Nanobody design against the Sin1 CRIM domain

The target was the CRIM domain of Sin1, a subunit of target of rapamycin complex 2, from Schizosaccharomyces pombe.

Target sequence: TSALRALLEHKENSSQNGPLAENFATFSGHAESNALRLNIYFPSSESPSKPLFVELRKNVLVSEAIGYILLQYVNQQLVPPIEDEAQNPNYWNLRIVEDDGELDEDFPALDRVGPLSKFGFDAFALVKATPAQIKENQ

Starting nanobody, numbered sequentially along the chain: EVQLVESGGGLVQPGGSLTLSCAASGSTSGISLYAWYRQAPGKKRELVAGIIGPDVYYYADSVKGRFTISRDNAKNSVYLQMNSLRAEDTAVYYCAVQYSGEGSRKHWGQGTLVTVSS

Predicted starting complex, target first:
Amino acid sequence: TSALRALLEHKENSSQNGPLAENFATFSGHAESNALRLNIYFPSSESPSKPLFVELRKNVLVSEAIGYILLQYVNQQLVPPIEDEAQNPNYWNLRIVEDDGELDEDFPALDRVGPLSKFGFDAFALVKATPAQIKENQ
Amino acid sequence: EVQLVESGGGLVQPGGSLTLSCAASGSTSGISLYAWYRQAPGKKRELVAGIIGPDVYYYADSVKGRFTISRDNAKNSVYLQMNSLRAEDTAVYYCAVQYSGEGSRKHWGQGTLVTVSS
Repeated sequence: TSALRALLEHKENSSQNGPLAENFATFSGHAESNALRLNIYFPSSESPSKPLFVELRKNVLVSEAIGYILLQYVNQQLVPPIEDEAQNPNYWNLRIVEDDGELDEDFPALDRVGPLSKFGFDAFALVKATPAQIKENQ
Repeated sequence: EVQLVESGGGLVQPGGSLTLSCAASGSTSGISLYAWYRQAPGKKRELVAGIIGPDVYYYADSVKGRFTISRDNAKNSVYLQMNSLRAEDTAVYYCAVQYSGEGSRKHWGQGTLVTVSS
């Protein structure tokens, strides 16, 4: 419920009501019949082979999807918690995966300005950006 | 199951050109990634070029401007045009594909050897 979410965001340093929610909740595909329905893996989480199911608007850009996915990580209180500074889409990239969320280590992070739907996959991983990548993503 | 057969490798002088071909047969519907990788002796296999979906192209920095990946969907084939070849391009070149969902692991061809030597 909205009240519960507000309380949880206070405990998470207002992550639910903070800039992530304000900027990225709008990209939810929940109400759309043609939504992108994706399994997202989190290699930096305690359960790297367990995906989170997300629904995104069909026309979402990769950068917008990263923000929405990050919001879902925080809202679902996945562990370890993401530090406030890193609750910023520029600290993360999406990458393609193989079975069980195994990263494709040879293929680079997805271009952030392109539509996510162009990649044709139904699963990706949200991975930490390196310091050089964080600078590039800004 | 998809089968991939590479061809077009060989011995070429520095500065020369080769075109590699990869013919896919069998279960070819639902492929979202077509890629060329290479592996030099004693080194890790590395991505050279790839096509994701209809029009997302990637090239390794070492080959940008010299290599071009292309695809012919009617023939289920992918090509690598290699120009301005250098000694460091010597490697076994592998075609790889990945399905969009089911069978998301990469499927690999047997490889074709490219040797760049004077």

All structures and binding effects here were computed rather than measured, so each should be read as a prediction.

1. The predicted effect of asparagine in place of the binder's Arg105 was probably unfavorable for binding. This CDR3 arginine had formed salt bridges with target Glu98, Asp99 and Glu102, whereas asparagine only hydrogen-bonded to the backbone of Asp99. Losing a positive charge beside this acidic patch may have outweighed gains elsewhere, including a salt bridge from binder Arg45 to target Asp106. The starting design remained the parent sequence, the best design so far and the basis for the next trial.

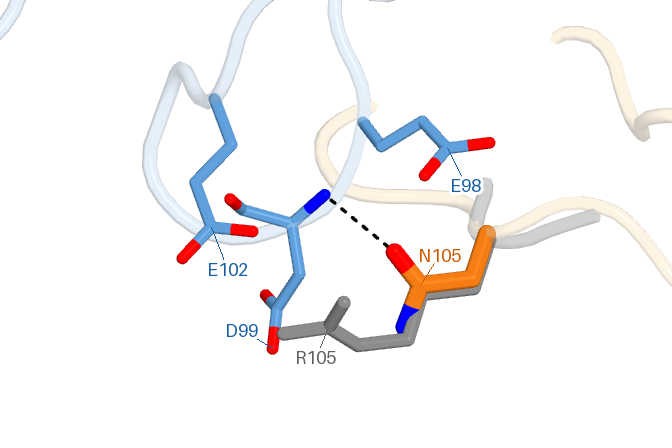
Asparagine (orange) in place of binder Arg105 (gray), with target Glu98, Asp99 and Glu102 in blue. Only one of the repeated predictions is pictured each time, with dashes for its possible hydrogen bonds; the text counts only contacts that most of the models share.

2. The variant with serine in place of Tyr58 in CDR2 and tyrosine in place of Arg105 was predicted to bind about as well as the parent sequence. Serine still touched target Phe107 but no longer reached Pro108, and the new tyrosine only grazed target Asp99. The salt bridges of binder Arg105 and Asp55 disappeared, while binder Ser32, Pro54 and Glu102 gained packing contacts that may have compensated. Neither swap was kept.

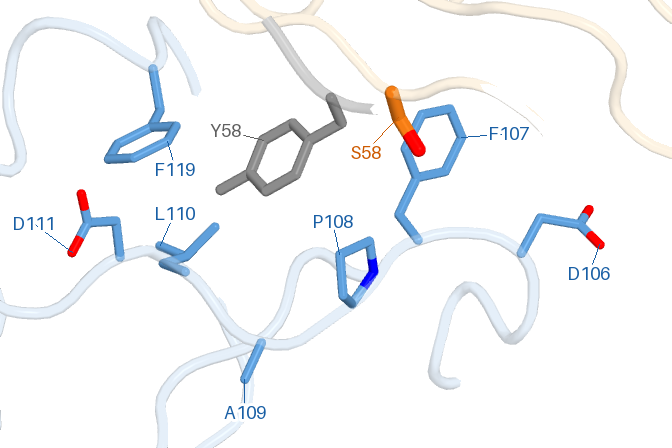
Serine in place of binder Tyr58, with target residues including Phe107, Pro108 and Phe119.

3. Isoleucine in place of Tyr58, together with histidine in place of Arg105, was computed to be unfavorable for binding. Isoleucine preserved the contacts with target Phe107 and Pro108, but histidine, shorter than arginine and mostly uncharged, hardly reached target Glu98 and Asp99. The lost salt bridges were an incomplete explanation, since trial 2 had lost them at no net cost. The parent sequence stayed as it was.

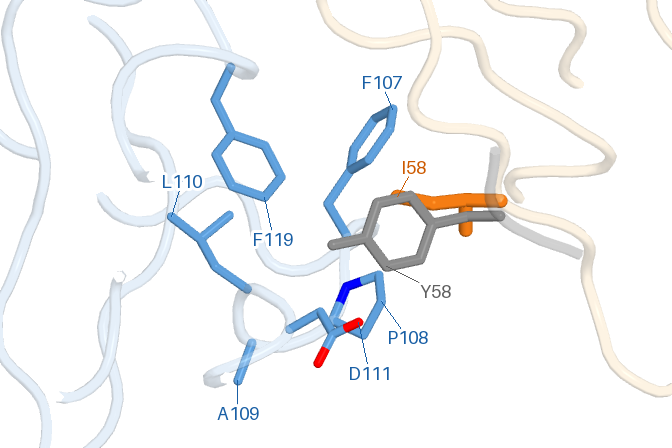
Isoleucine in place of binder Tyr58, with target Phe107 through Asp111 and Phe119.

4. With asparagine in place of Ser32 in CDR1 and glycine in place of Asp55 in CDR2, the binder was predicted to bind more strongly than the parent sequence. Serine had hydrogen-bonded to the backbone of target Gly120 and rested against Phe121. The longer asparagine bonded to the backbone of target Phe119 and lay against both Gly120 and Phe121. Glycine gave up a salt bridge to target Lys118. Elsewhere, binder Lys106 gained packing and a backbone hydrogen bond with target Glu98, while binder Arg105 lost its salt bridge to target Asp99. The asparagine's fit was a plausible source of the gain, but neither swap was tested alone. Both were carried forward.

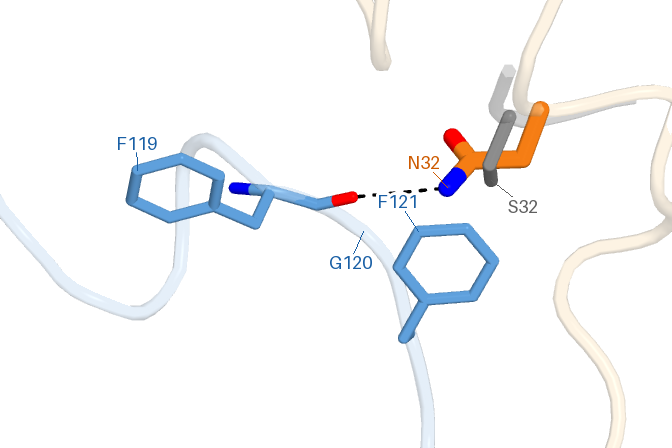
Asparagine in place of binder Ser32, with target Phe119, Gly120 and Phe121.

5. Introducing tyrosine in place of Asn32 and glutamate in place of Val56 greatly decreased the predicted affinity. Tyrosine lay along target Phe119 through Phe121, and the hydrogen bond moved from the backbone of Phe119 to that of Lys118. In CDR2, valine had touched target Lys118 and Phe119, while glutamate touched only Phe119. Binder Ser100 and Lys106 also lost their backbone hydrogen bonds. A charge against an aromatic residue, or the bulk of tyrosine, could have been responsible. Both swaps were dropped.

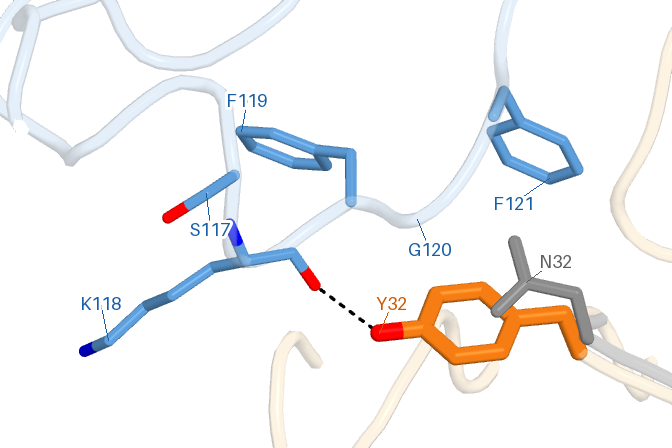
Tyrosine in place of binder Asn32, with target Ser117 through Phe121.

6. The modeled effect of aspartate in place of Gly103 was unfavorable for binding. This CDR3 glycine had only brushed target Asp99 and Asp100, and the swap put a negative charge close to Asp99. Repulsion, or the loss of glycine's flexibility, may have cost more than was gained from new polar contacts by binder Tyr37, Arg45 and Ser104. The parent sequence was retained.

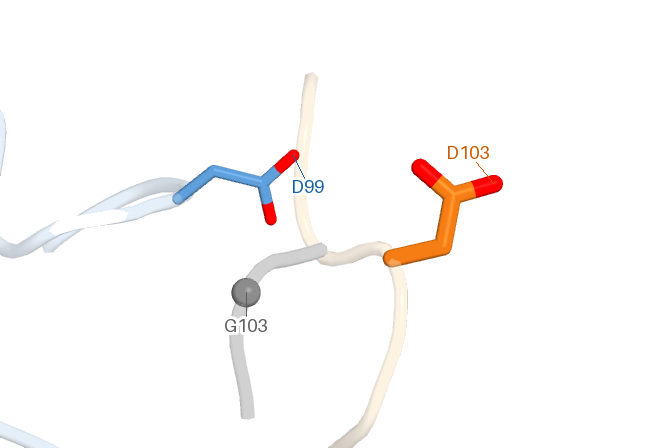
Aspartate in place of binder Gly103 near target Asp99, with the earlier binder overlaid on the new pose.

7. The variant with alanine in place of Ser100 and lysine in place of Arg105, both in CDR3, differed little from the parent sequence in predicted binding. Position 100 lost its backbone-to-backbone hydrogen bond with target Asp122, although binder Glu102 picked up a backbone hydrogen bond to that residue. Lysine stayed against target Asp99 and formed a salt bridge where arginine had made a backbone hydrogen bond. Gains and losses appeared to cancel, and neither swap was adopted.

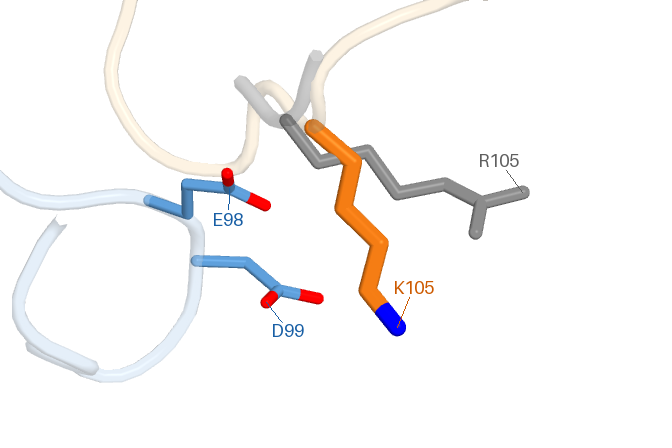
Lysine in place of binder Arg105, with target Glu98 and Asp99.

8. Lysine in place of Leu33 in CDR1, paired with arginine in place of Ser104 in CDR3, was predicted to be unfavorable for binding. Leucine had sat against target Phe107 and Phe121. Lysine kept the Phe121 contact but traded Phe107 for a salt bridge with target Asp104. Arginine, where serine had made only a backbone hydrogen bond with target Asp99, added packing and a salt bridge to target Asp122. However, binder Leu47 lost contact with target Phe107, and binder Gln98 with target Val97 and Phe121. The new charge pairs seemingly could not repay poorer packing around the aromatic rings, and the swaps were discarded.

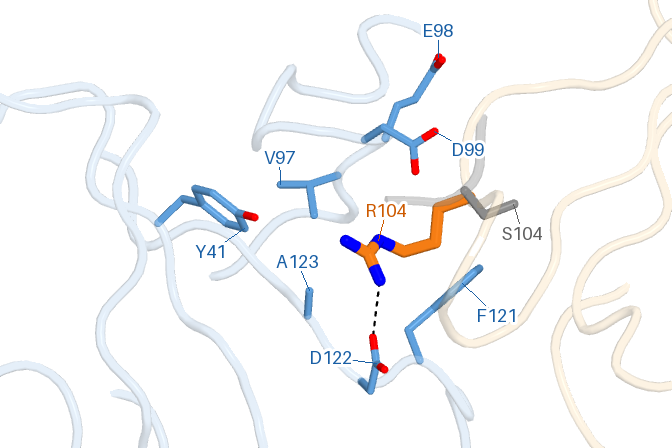
Arginine in place of binder Ser104, with target residues including Glu98, Asp99, Phe121 and Asp122.

9. With alanine in place of Pro54 in CDR2 and aspartate in place of Gly103, the binder was expected to bind more strongly than the parent sequence. Proline had scarcely met target Lys118, whereas alanine settled against it and formed a backbone-to-backbone hydrogen bond, plausibly because it has the amide hydrogen that proline lacks. The aspartate again sat near the like charge of target Asp99. Since it had been unfavorable alone on the same parent sequence in trial 6, the gain pointed to the alanine. Both swaps were carried forward.

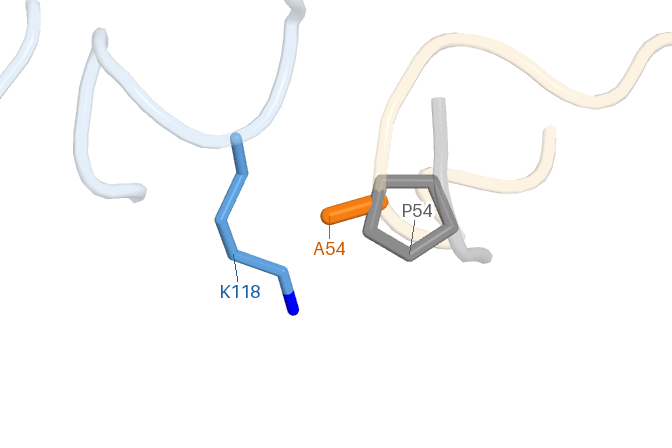
Alanine in place of binder Pro54, with target Lys118.

10. Introducing glutamine in place of Leu33 and histidine in place of Asp103 decreased the computed affinity. Glutamine kept leucine's contact with target Phe107 but lost Phe121. Histidine removed the like-charge pairing with target Asp99 and made little contact of its own. A polar side chain at the aromatic patch seemed the likelier cause, though the swaps were not separated. Neither was kept.

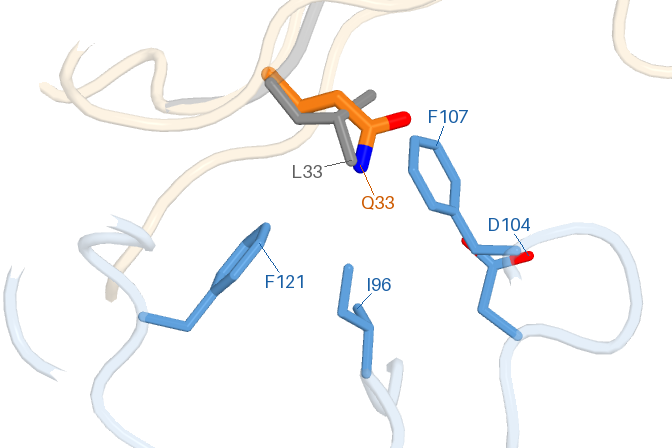
Glutamine in place of binder Leu33, with target Ile96, Asp104, Phe107 and Phe121.

11. The predicted effect of leucine in place of Asn32 and phenylalanine in place of Leu33 was strongly unfavorable for binding. Leucine still lay against target Gly120 and Phe121, but its side chain could not hydrogen-bond to the Phe119 backbone. Phenylalanine met target Ile96 and Phe107 and lost Phe121. Either loss could have mattered, and the parent sequence was left unchanged.

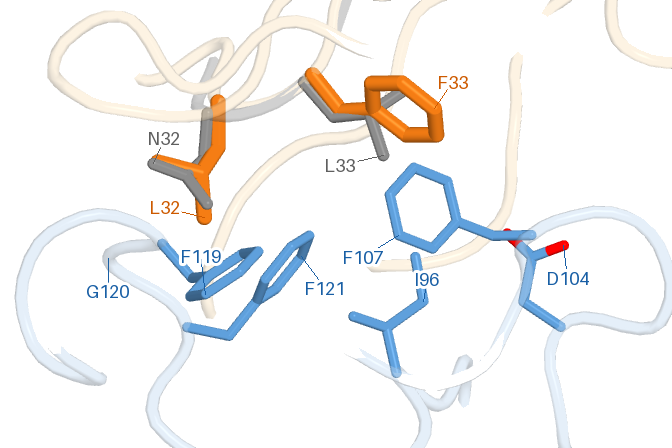
Leucine in place of binder Asn32 and phenylalanine in place of Leu33, with target residues including Ile96, Phe107, Phe119 and Phe121.

12. The variant with proline in place of the binder's Glu102 was modeled as a slightly stronger binder than the parent sequence. Neither residue made lasting contact with the target, so the contacts did not explain the gain. Proline may have stiffened CDR3, or removing a negative charge may have suited the acidic target surface. The swap was carried forward.

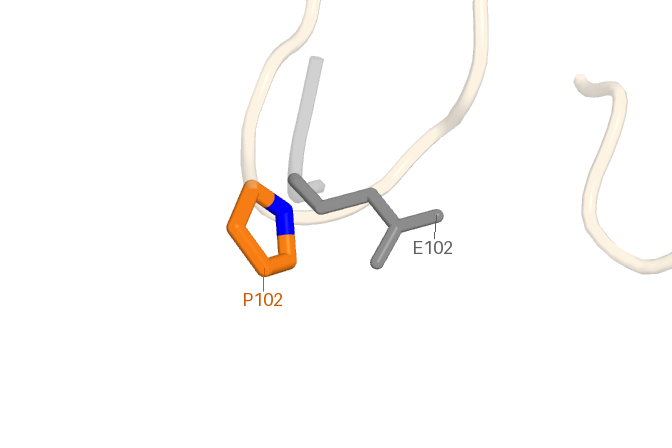
Proline in place of binder Glu102, with no target residue near enough to be drawn.

13. Asparagine in place of both Ser100 and Lys106 in CDR3 was computed to be highly unfavorable for binding. Where serine had made a backbone hydrogen bond with target Asp122, Asn100 engaged target Gly120, Phe121 and Asp122. Asn106, however, lost the lysine's salt bridges to target Glu98 and Asp104 and its backbone hydrogen bond. Binder Gln98 also lost its contacts with target Val97 and Phe121. Removing the positive charge seemed the likeliest cause, although it was not tested alone. Both swaps were dropped.

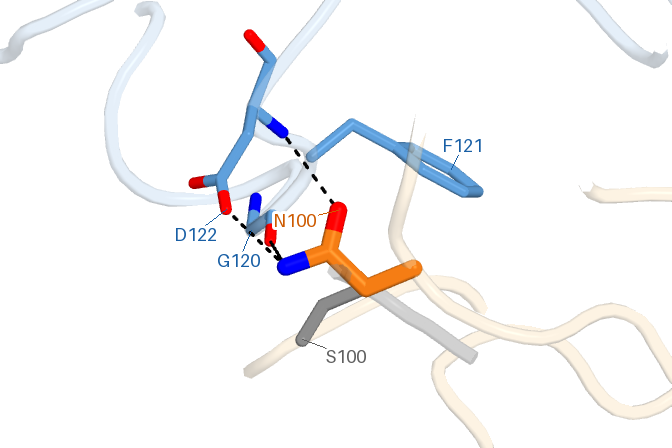
Asparagine in place of binder Ser100, with target Gly120, Phe121 and Asp122.

14. With methionine in place of Gln98 and asparagine in place of Gly101, both in CDR3, the binder was predicted to bind about as strongly as the parent sequence. Methionine gave up the hydrogen bond to the backbone of target Val97, kept the contact with Phe121 and added one with Glu98. Position 101 only skimmed target Asp122 before and after. Extra packing and a salt bridge from binder Arg45 to target Asp106 may have offset the loss. Neither swap was adopted.

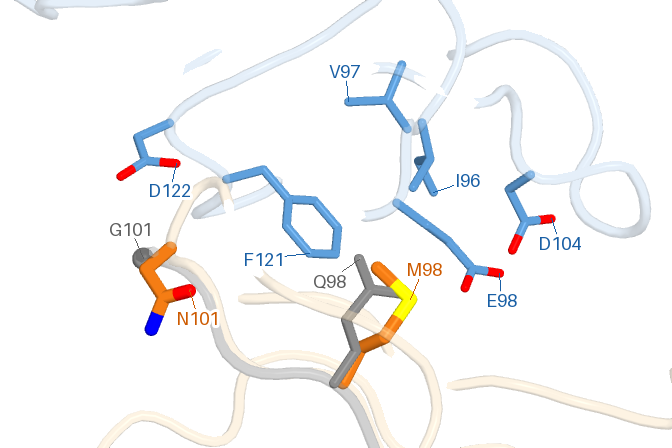
Methionine in place of binder Gln98 and asparagine in place of Gly101, with target residues including Val97, Glu98, Phe121 and Asp122.

The best design overall came from trial 12. It carried asparagine in place of Ser32, alanine in place of Pro54, glycine in place of Asp55, proline in place of Glu102 and aspartate in place of Gly103. Its predicted binding was far better than that of the starting design, and its interface was modeled with confidence.

Final sequence: EVQLVESGGGLVQPGGSLTLSCAASGSTSGINLYAWYRQAPGKKRELVAGIIGAGVYYYADSVKGRFTISRDNAKNSVYLQMNSLRAEDTAVYYCAVQYSGPDSRKHWGQGTLVTVSS

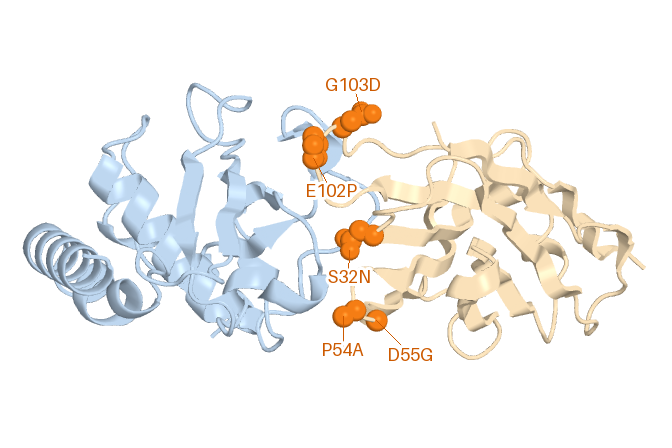
The final complex, with the target in pale blue, the binder in pale orange and the side chains that differ from the start as orange spheres.

The predictions favored a binder that covered target Phe107, Phe119 and Phe121 with hydrophobic side chains, supplied here by Leu33, Leu47, Ile52, Val56 and Tyr58. Binder Leu33 spanned target Phe107 and Phe121. Its charged, polar and aromatic replacements each lost one of these contacts and fared worse, though always alongside a second swap. Around this patch, the favored design made hydrogen bonds to the target backbone through the amide side chains of Asn32 and Gln98 and the main chain of Ala54 and Ser100. The bonds at positions 98 and 100 appeared replaceable.

Toward the target's acidic surface, the predictions favored keeping binder Lys106 paired with target Glu98 and Asp104, while the case for a positive charge at binder position 105 was weaker. They argued against proline at binder position 54 and, less directly, against bulky hydrophobic residues at 32 and a negative charge at 56. Aspartate at 103 was also disfavored beside target Asp99, even though it remained in the final design.